# Side-chain requirements of a minibinder against maize (+)-neomenthol dehydrogenase

An asparagine, flanked by valines, interrupts a hydrophobic stretch of β-strand in (+)-neomenthol dehydrogenase from Zea mays. This strand and the surrounding helices and loops form the target site for a 64-residue minibinder.

Target sequence: MIDAMIPLMKRSAYGARIVNVSSRLGRVNGRRNRIGDVSLRDRLLKDDCLSEQLIDEMITKFLEQAKQGTWSLNEWPQMYTDYSISKLAVNAYTRLMARRLSDRPEGQKIYINCFCPGWVKTAMTGWEGNVSAEEGADTGIWLALLPQETDTNGKFFAERCEISF

Starting binder sequence: MIRIIEDKNLRFKIYYDEELDEMILTVYEKKGGKFLDIEIIFAFTNDKEVAKEIIKALKKYYNS

Initially, the binder's fifth strand pairs with target residues Arg17 to Val21, while its helix lies against target Ala137, Ile141 and Leu145. All structures and effects on binding are computed, not measured. Each design introduces mutations into the parent sequence, the best binder found up to that point.

## 1. E39R and I41Q

Binder Glu39, in a loop, forms a salt bridge with target Arg11, while Ile41, in the pairing strand, touches target Ile18. By the model, the double mutant is more likely to bind, and it becomes the parent sequence.

Arg39 gives up the salt bridge to lie against target Tyr14 and hydrogen-bond to its backbone. Gln41 preserves the strand pairing. The new loop contact may explain the gain, although neither mutation is tested alone.

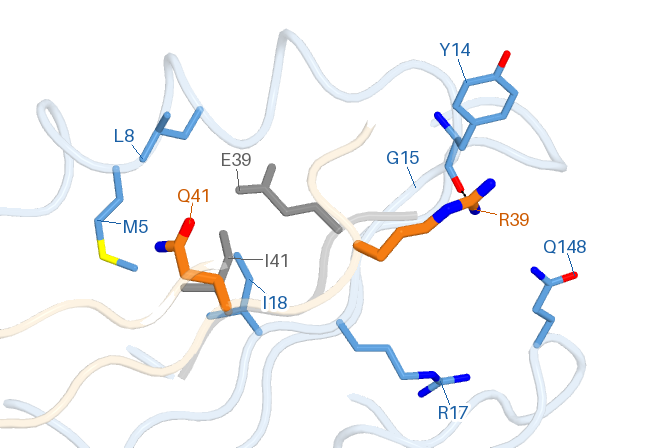
E39R and I41Q, with old side chains in gray, new ones in orange, and target residues including Tyr14, Arg17 and Ile18 in blue. Only one of the repeated predictions is pictured each time, with dashes for its possible hydrogen bonds; the text counts only contacts that most of the models share.

## 2. L58H

Leu58, on the binder helix, rests against target Leu145. With histidine here, the model finds binding far less likely, and the parent sequence stands. No reliable bound arrangement emerges, so the new contacts are unknown. A polar ring probably suits this hydrophobic surface poorly.

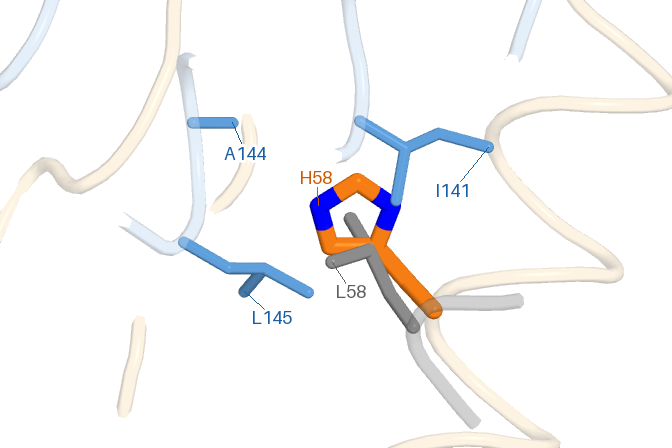
L58H beside target Ile141, Ala144 and Leu145.

## 3. A57I

The neighbouring helix residue, Ala57, touches target Ile141. The isoleucine variant is predicted to be less likely to bind and is dropped. It still reaches Ile141, but binder Asp37 loses contact with target Tyr14, suggesting that extra bulk here disturbs the fit elsewhere.

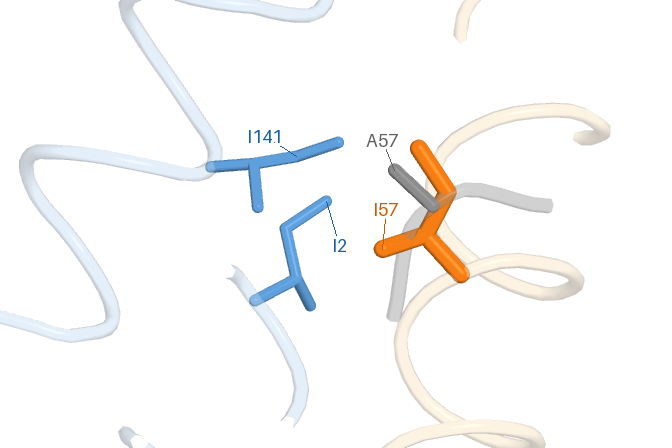
A57I with target Ile2 and Ile141.

## 4. A43N

Binder Ala43 pairs through its backbone with target Val19 and Val21. Asparagine makes binding more likely in the model and is carried forward.

Asn43 keeps the pairing and adds a hydrogen bond to target Asn20. Amide side chains can both donate and accept hydrogen bonds, so the gain plausibly comes from giving this polar target residue a matching partner.

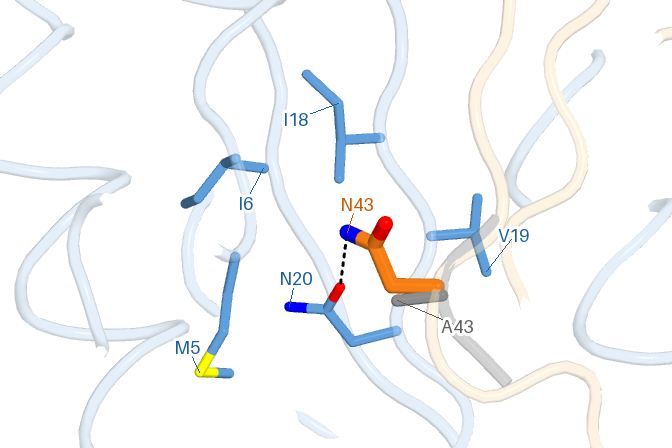
A43N near target Ile18, Val19 and Asn20.

## 5. T45F and K59I

Thr45, in the binder's pairing strand, only grazes target Val21, and Lys59, in its helix, has no persistent target contact. The computed result is a design more likely to bind, and both mutations are kept.

Phe45 settles against Val21, while Ile59 stays out of contact. Binder Phe44 also gains a backbone hydrogen bond to target Lys87. The aromatic ring may bury more hydrophobic surface than threonine, though its contribution is not isolated.

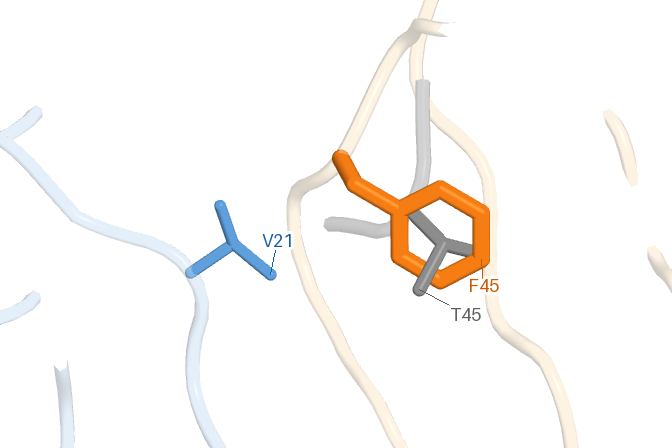
T45F beside target Val21.

## 6. E53R and Y61R

On the binder helix, Glu53 touches target Ala133 and the like-charged Glu134, while Tyr61 meets target Leu145. Placing arginine at both positions leaves the design far less likely to bind, by the model, and neither is retained.

The binder shifts, with Arg53 against target Trp119 and Ala133, and Arg61 forming salt bridges to target Glu134 and Asp138. These charge pairs apparently fail to repay the lost packing, including that at Leu145.

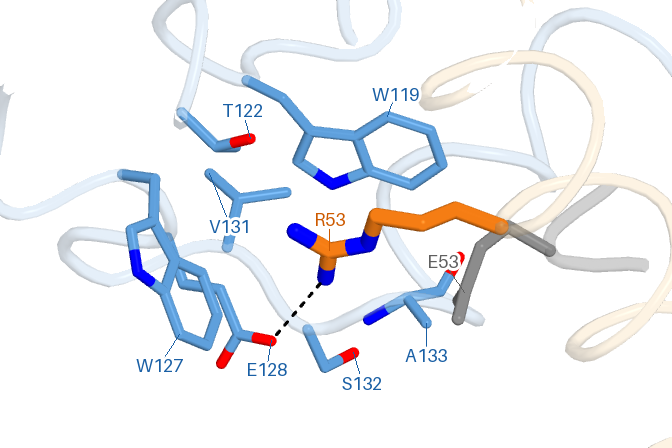
E53R near target Trp119 and Ala133, with the parent superimposed on the new pose.

## 7. Q41A and Y62F

Binder Gln41 pairs with target Arg17 and Val19, and Tyr62, late in the helix, brushes target Leu145. The model judges this design less likely to bind, so the parent sequence remains.

Ala41 now pairs with target Val19 and Val21, a slip in strand register, and Phe62 meets target Met9 and Leu145. The longer side chain at position 41 may help hold the original alignment.

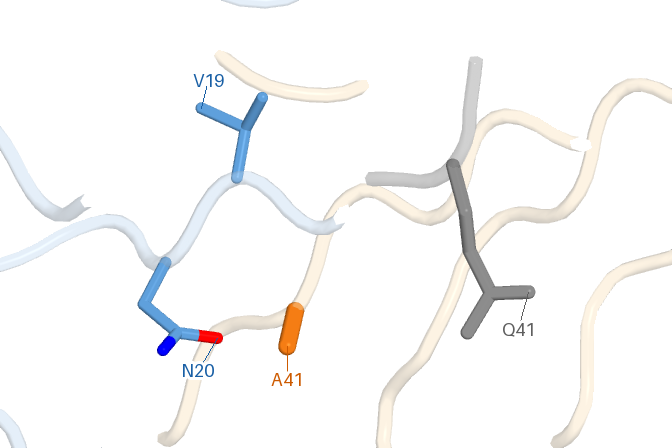
Q41A with target Val19 and Asn20, the parent overlaid on the new pose.

## 8. F42H and E49I

Phe42, in the pairing strand, sits among target Val19, Gly140 and Ala144, while helix residue Glu49 skims target Ala133. Predicted binding becomes far less likely, and both mutations are discarded.

The binder docks differently, with Ile49 touching target Thr122 and His42 lacking a stable partner. Loss of a nonpolar ring between the target's strand and helix is a likely cause, though E49I may contribute.

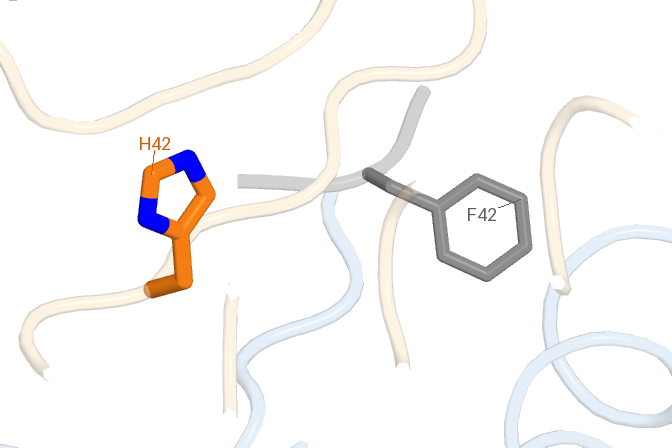
F42H, with the parent overlaid on the new pose and no target residue near enough to draw.

## 9. F12L, I38L, E53I and Y62F

Binder Phe12, in the second strand, has no lasting target contact, and loop residue Ile38 touches target Met9. On the helix, Glu53 lies against target Ala133 and Glu134, and Tyr62 grazes target Leu145. Together, the mutations make the binder more likely to bind, according to the model, and all enter the parent sequence.

Ile53 nestles among target Val120, Ala133, Gly136 and Ala137, whereas the other new residues make little or no contact. The binder shifts, bringing its Phe45 against target Asn20 and Val90. Exchanging charge repulsion for hydrophobic packing at position 53 is a plausible explanation, but the credit belongs to the set.

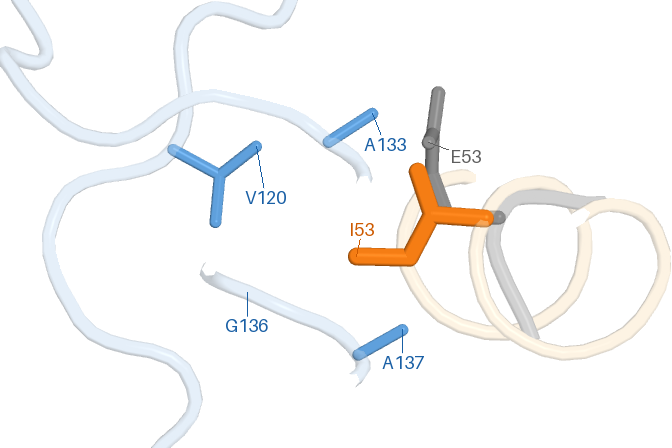
E53I among target Val120, Ala133, Gly136 and Ala137, with the parent superimposed on the new pose.

## 10. E22A and A51M

Glu22, in the binder's third strand, lightly contacts target Met1 and Ala4, while helix residue Ala51 has no regular target partner. This design is computed to be far less likely to bind and is set aside. Neither new residue engages the target, yet the binder sits differently. Methionine might crowd the binder's own fold.

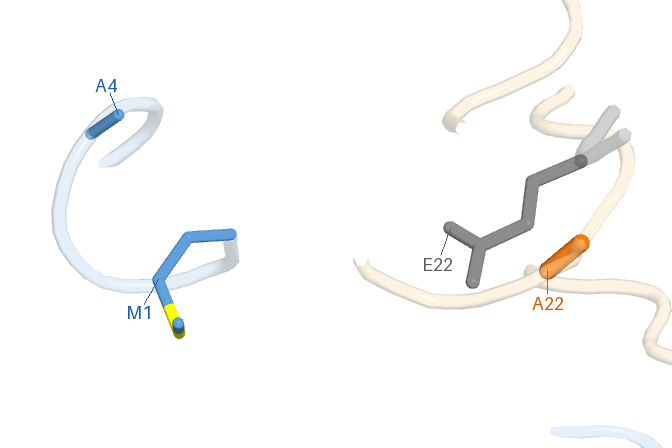
E22A near target Met1 and Ala4.

## 11. M23D and T26K

Met23 and Thr26 occupy the binder's third strand, without sustained target contact. The model rates the mutant less likely to bind, and the parent sequence is kept. Both positions remain off the interface, and binder Val50 gains contact with target Pro117. These contacts do not explain the decline.

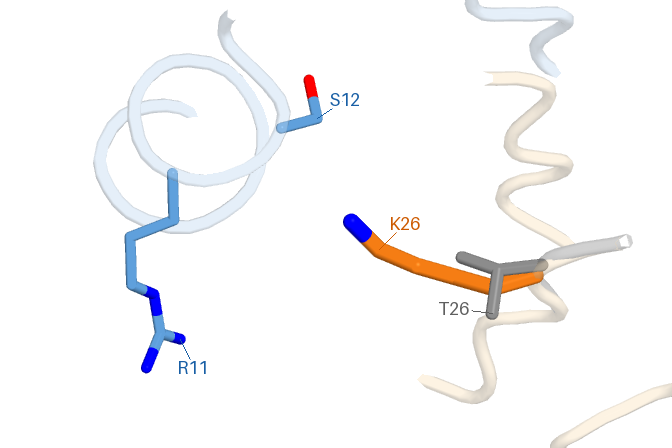
T26K with target Arg11 and Ser12.

## 12. A57N

Asparagine replaces the binder's helical Ala57, which rests on target Ile141. Binding is far less likely by the model, so alanine stays.

Asn57 meets target Ala137 instead, and as the binder shifts, its Ile53 loses target Gly136. Taken with A57I, this suggests that the position needs a small residue, and that polarity adds to the cost of bulk.

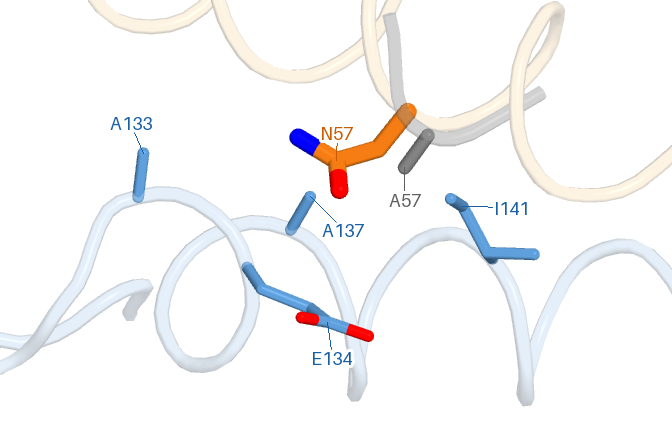
A57N near target Ala137 and Ile141.

## 13. D7E and M23D

Neither Asp7, in the binder's first strand, nor Met23, in its third, holds a target contact. The pair of mutations lowers the predicted likelihood of binding and is not adopted.

The new residues also stay clear of the target. Binder Asp47 loses target Val21, while binder Val50 and Lys60 gain contacts, leaving no evident cause.

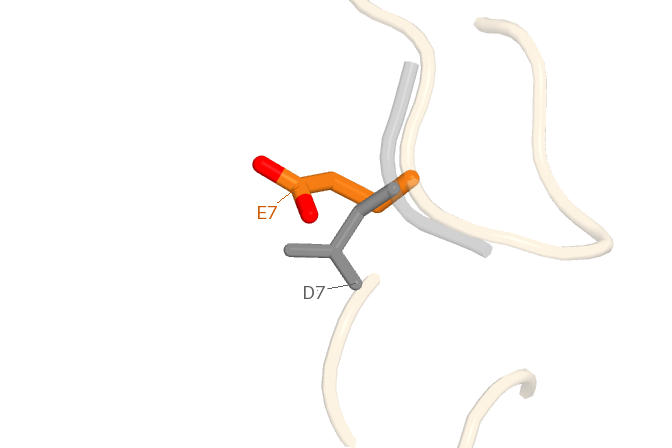
D7E, with no target residue close enough to show.

## 14. E18K and T26K

Binder Glu18, in a loop, and Thr26, in the third strand, both lie outside the interface. With lysine at each, the design is far less likely to bind in the model and is rejected.

The docking changes, with Lys26 just reaching target Leu8 and Lys18 finding no partner. Added positive charge may matter, but the contacts do not establish this.

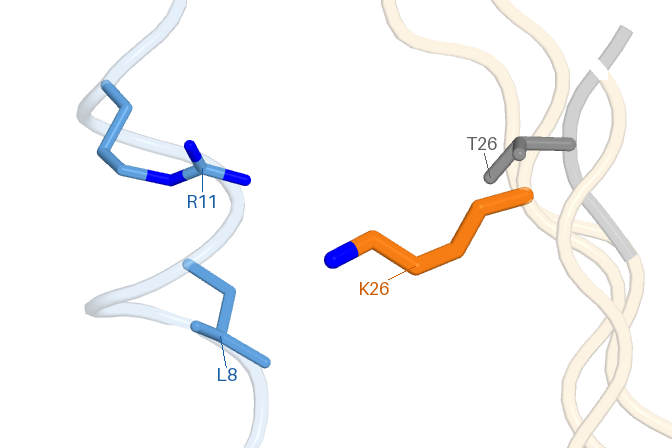
T26K near target Leu8 and Arg11.

## 15. L10V and A51M

Leu10, in the binder's second strand, and Ala51, in its helix, make no consistent target contact. The model makes this mutant far less likely to bind, leaving the parent sequence unchanged.

The binder is repositioned although neither new residue meets the target. Both designs containing A51M behave this way, which hints at disturbed internal packing without isolating the cause.

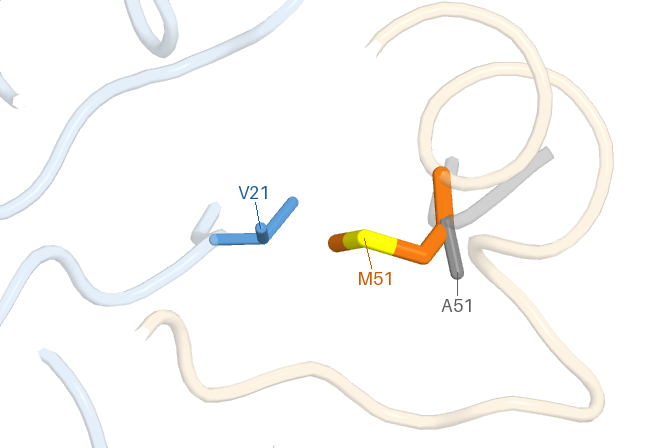
A51M with target Val21.

## 16. D7E

Here binder Asp7, away from the interface in the first strand, is lengthened by a methylene group alone. The variant is predicted to be far less likely to bind and is not kept.

Glu7 remains out of contact, but binder Asp47 and Ala57 lose target Val21 and Ile141, respectively. Any effect is presumably indirect, and it is unclear why the loss exceeds that seen alongside M23D.

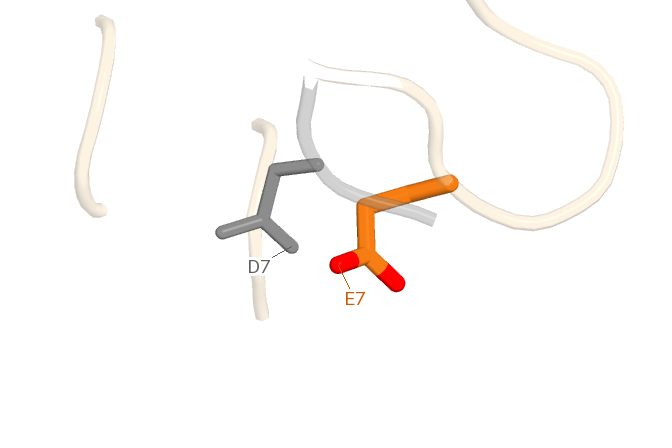
D7E, with the parent overlaid on the new pose and no target residue within drawing range.

## 17. E22N, L38M, I40M and F42E

Binder Glu22, in the third strand, grazes target Met1 and Ala4, and loop residue Leu38 brushes target Arg17. In the pairing strand, Ile40 and Phe42 share target Ala144, with Phe42 also covering target Val19 and Gly140. By the model, the combination is far less likely to bind, and it is dropped.

In a rearranged complex, both methionines reach target Val21, while Asn22 and Glu42 lack stable contacts. As with F42H, a polar residue at position 42 probably cannot fill the hydrophobic site, although other mutations accompany both substitutions.

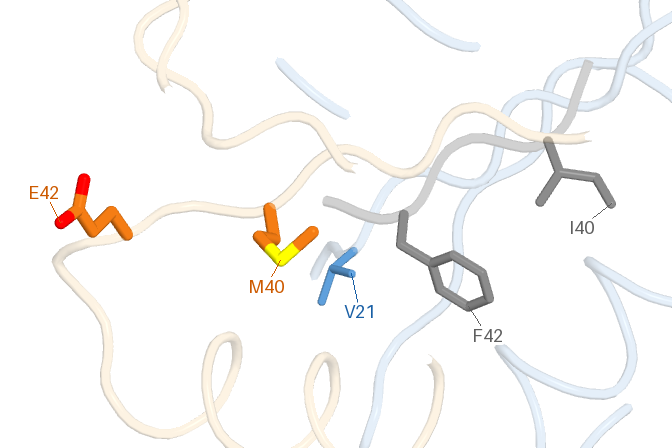
F42E and I40M with target Val21, the parent superimposed on the new pose.

## 18. E19K

Binder Glu19 lies in a loop and has no persistent target contact in the parent sequence. Reversing its charge makes modelled binding less likely, so glutamate is retained. Lys19 finds no partner either, and a new contact between binder Val50 and target Pro117 does not account for the result.

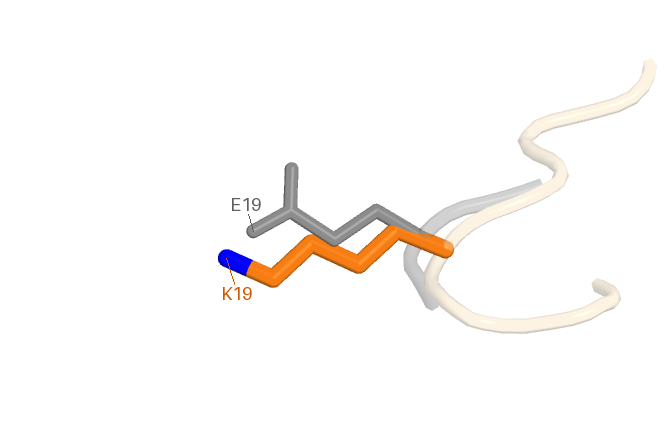
E19K, with no target residue near enough to appear.

## The resulting binder and the preferences of the site

Design 9 is the best overall and is predicted to be far more likely to bind than the starting sequence. It carries F12L, I38L, E39R, I41Q, A43N, T45F, E53I, K59I and Y62F, and its interface is modelled with confidence.

Final binder sequence: MIRIIEDKNLRLKIYYDEELDEMILTVYEKKGGKFLDLRIQFNFFNDKEVAKIIIKALIKYFNS

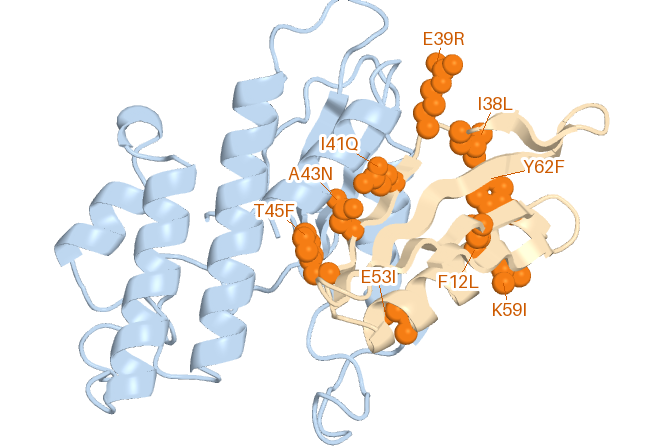
The final complex, with the target in pale blue, the binder in pale orange, and side chains that differ from the start as orange spheres.

The predictions favor a binder whose residues 39, 41 and 43 pair through the backbone with target Arg17, Val19 and Val21. Along this segment, they support Arg39 beside target Tyr14, together with Gln41, and an amide at position 43 for target Asn20. Hydrophobic residues complete the strand: Ile40 on target Ala144, Phe42 among target Val19, Gly140 and Ala144, and Phe45 against target Met5, Asn20 and Val90.

On the binder helix, the favored face is largely nonpolar, with Ile53 near target Val120 and Ala137, a small Ala57 and an aliphatic Leu58 on target Ile141, and Tyr61 on target Leu145. Salt bridges flank this face, from binder Asp47 and Lys60 to target Lys87 and Glu134. The preferences at positions 43, 57 and 58 rest on single mutations, while the others are inferred from combinations or contacts.

The predictions argue against polar residues at positions 42 and 58, larger ones at 57 and probably 51, and paired arginines at 53 and 61. They also advise caution outside the interface, where even a conservative mutation can make computed binding much less likely.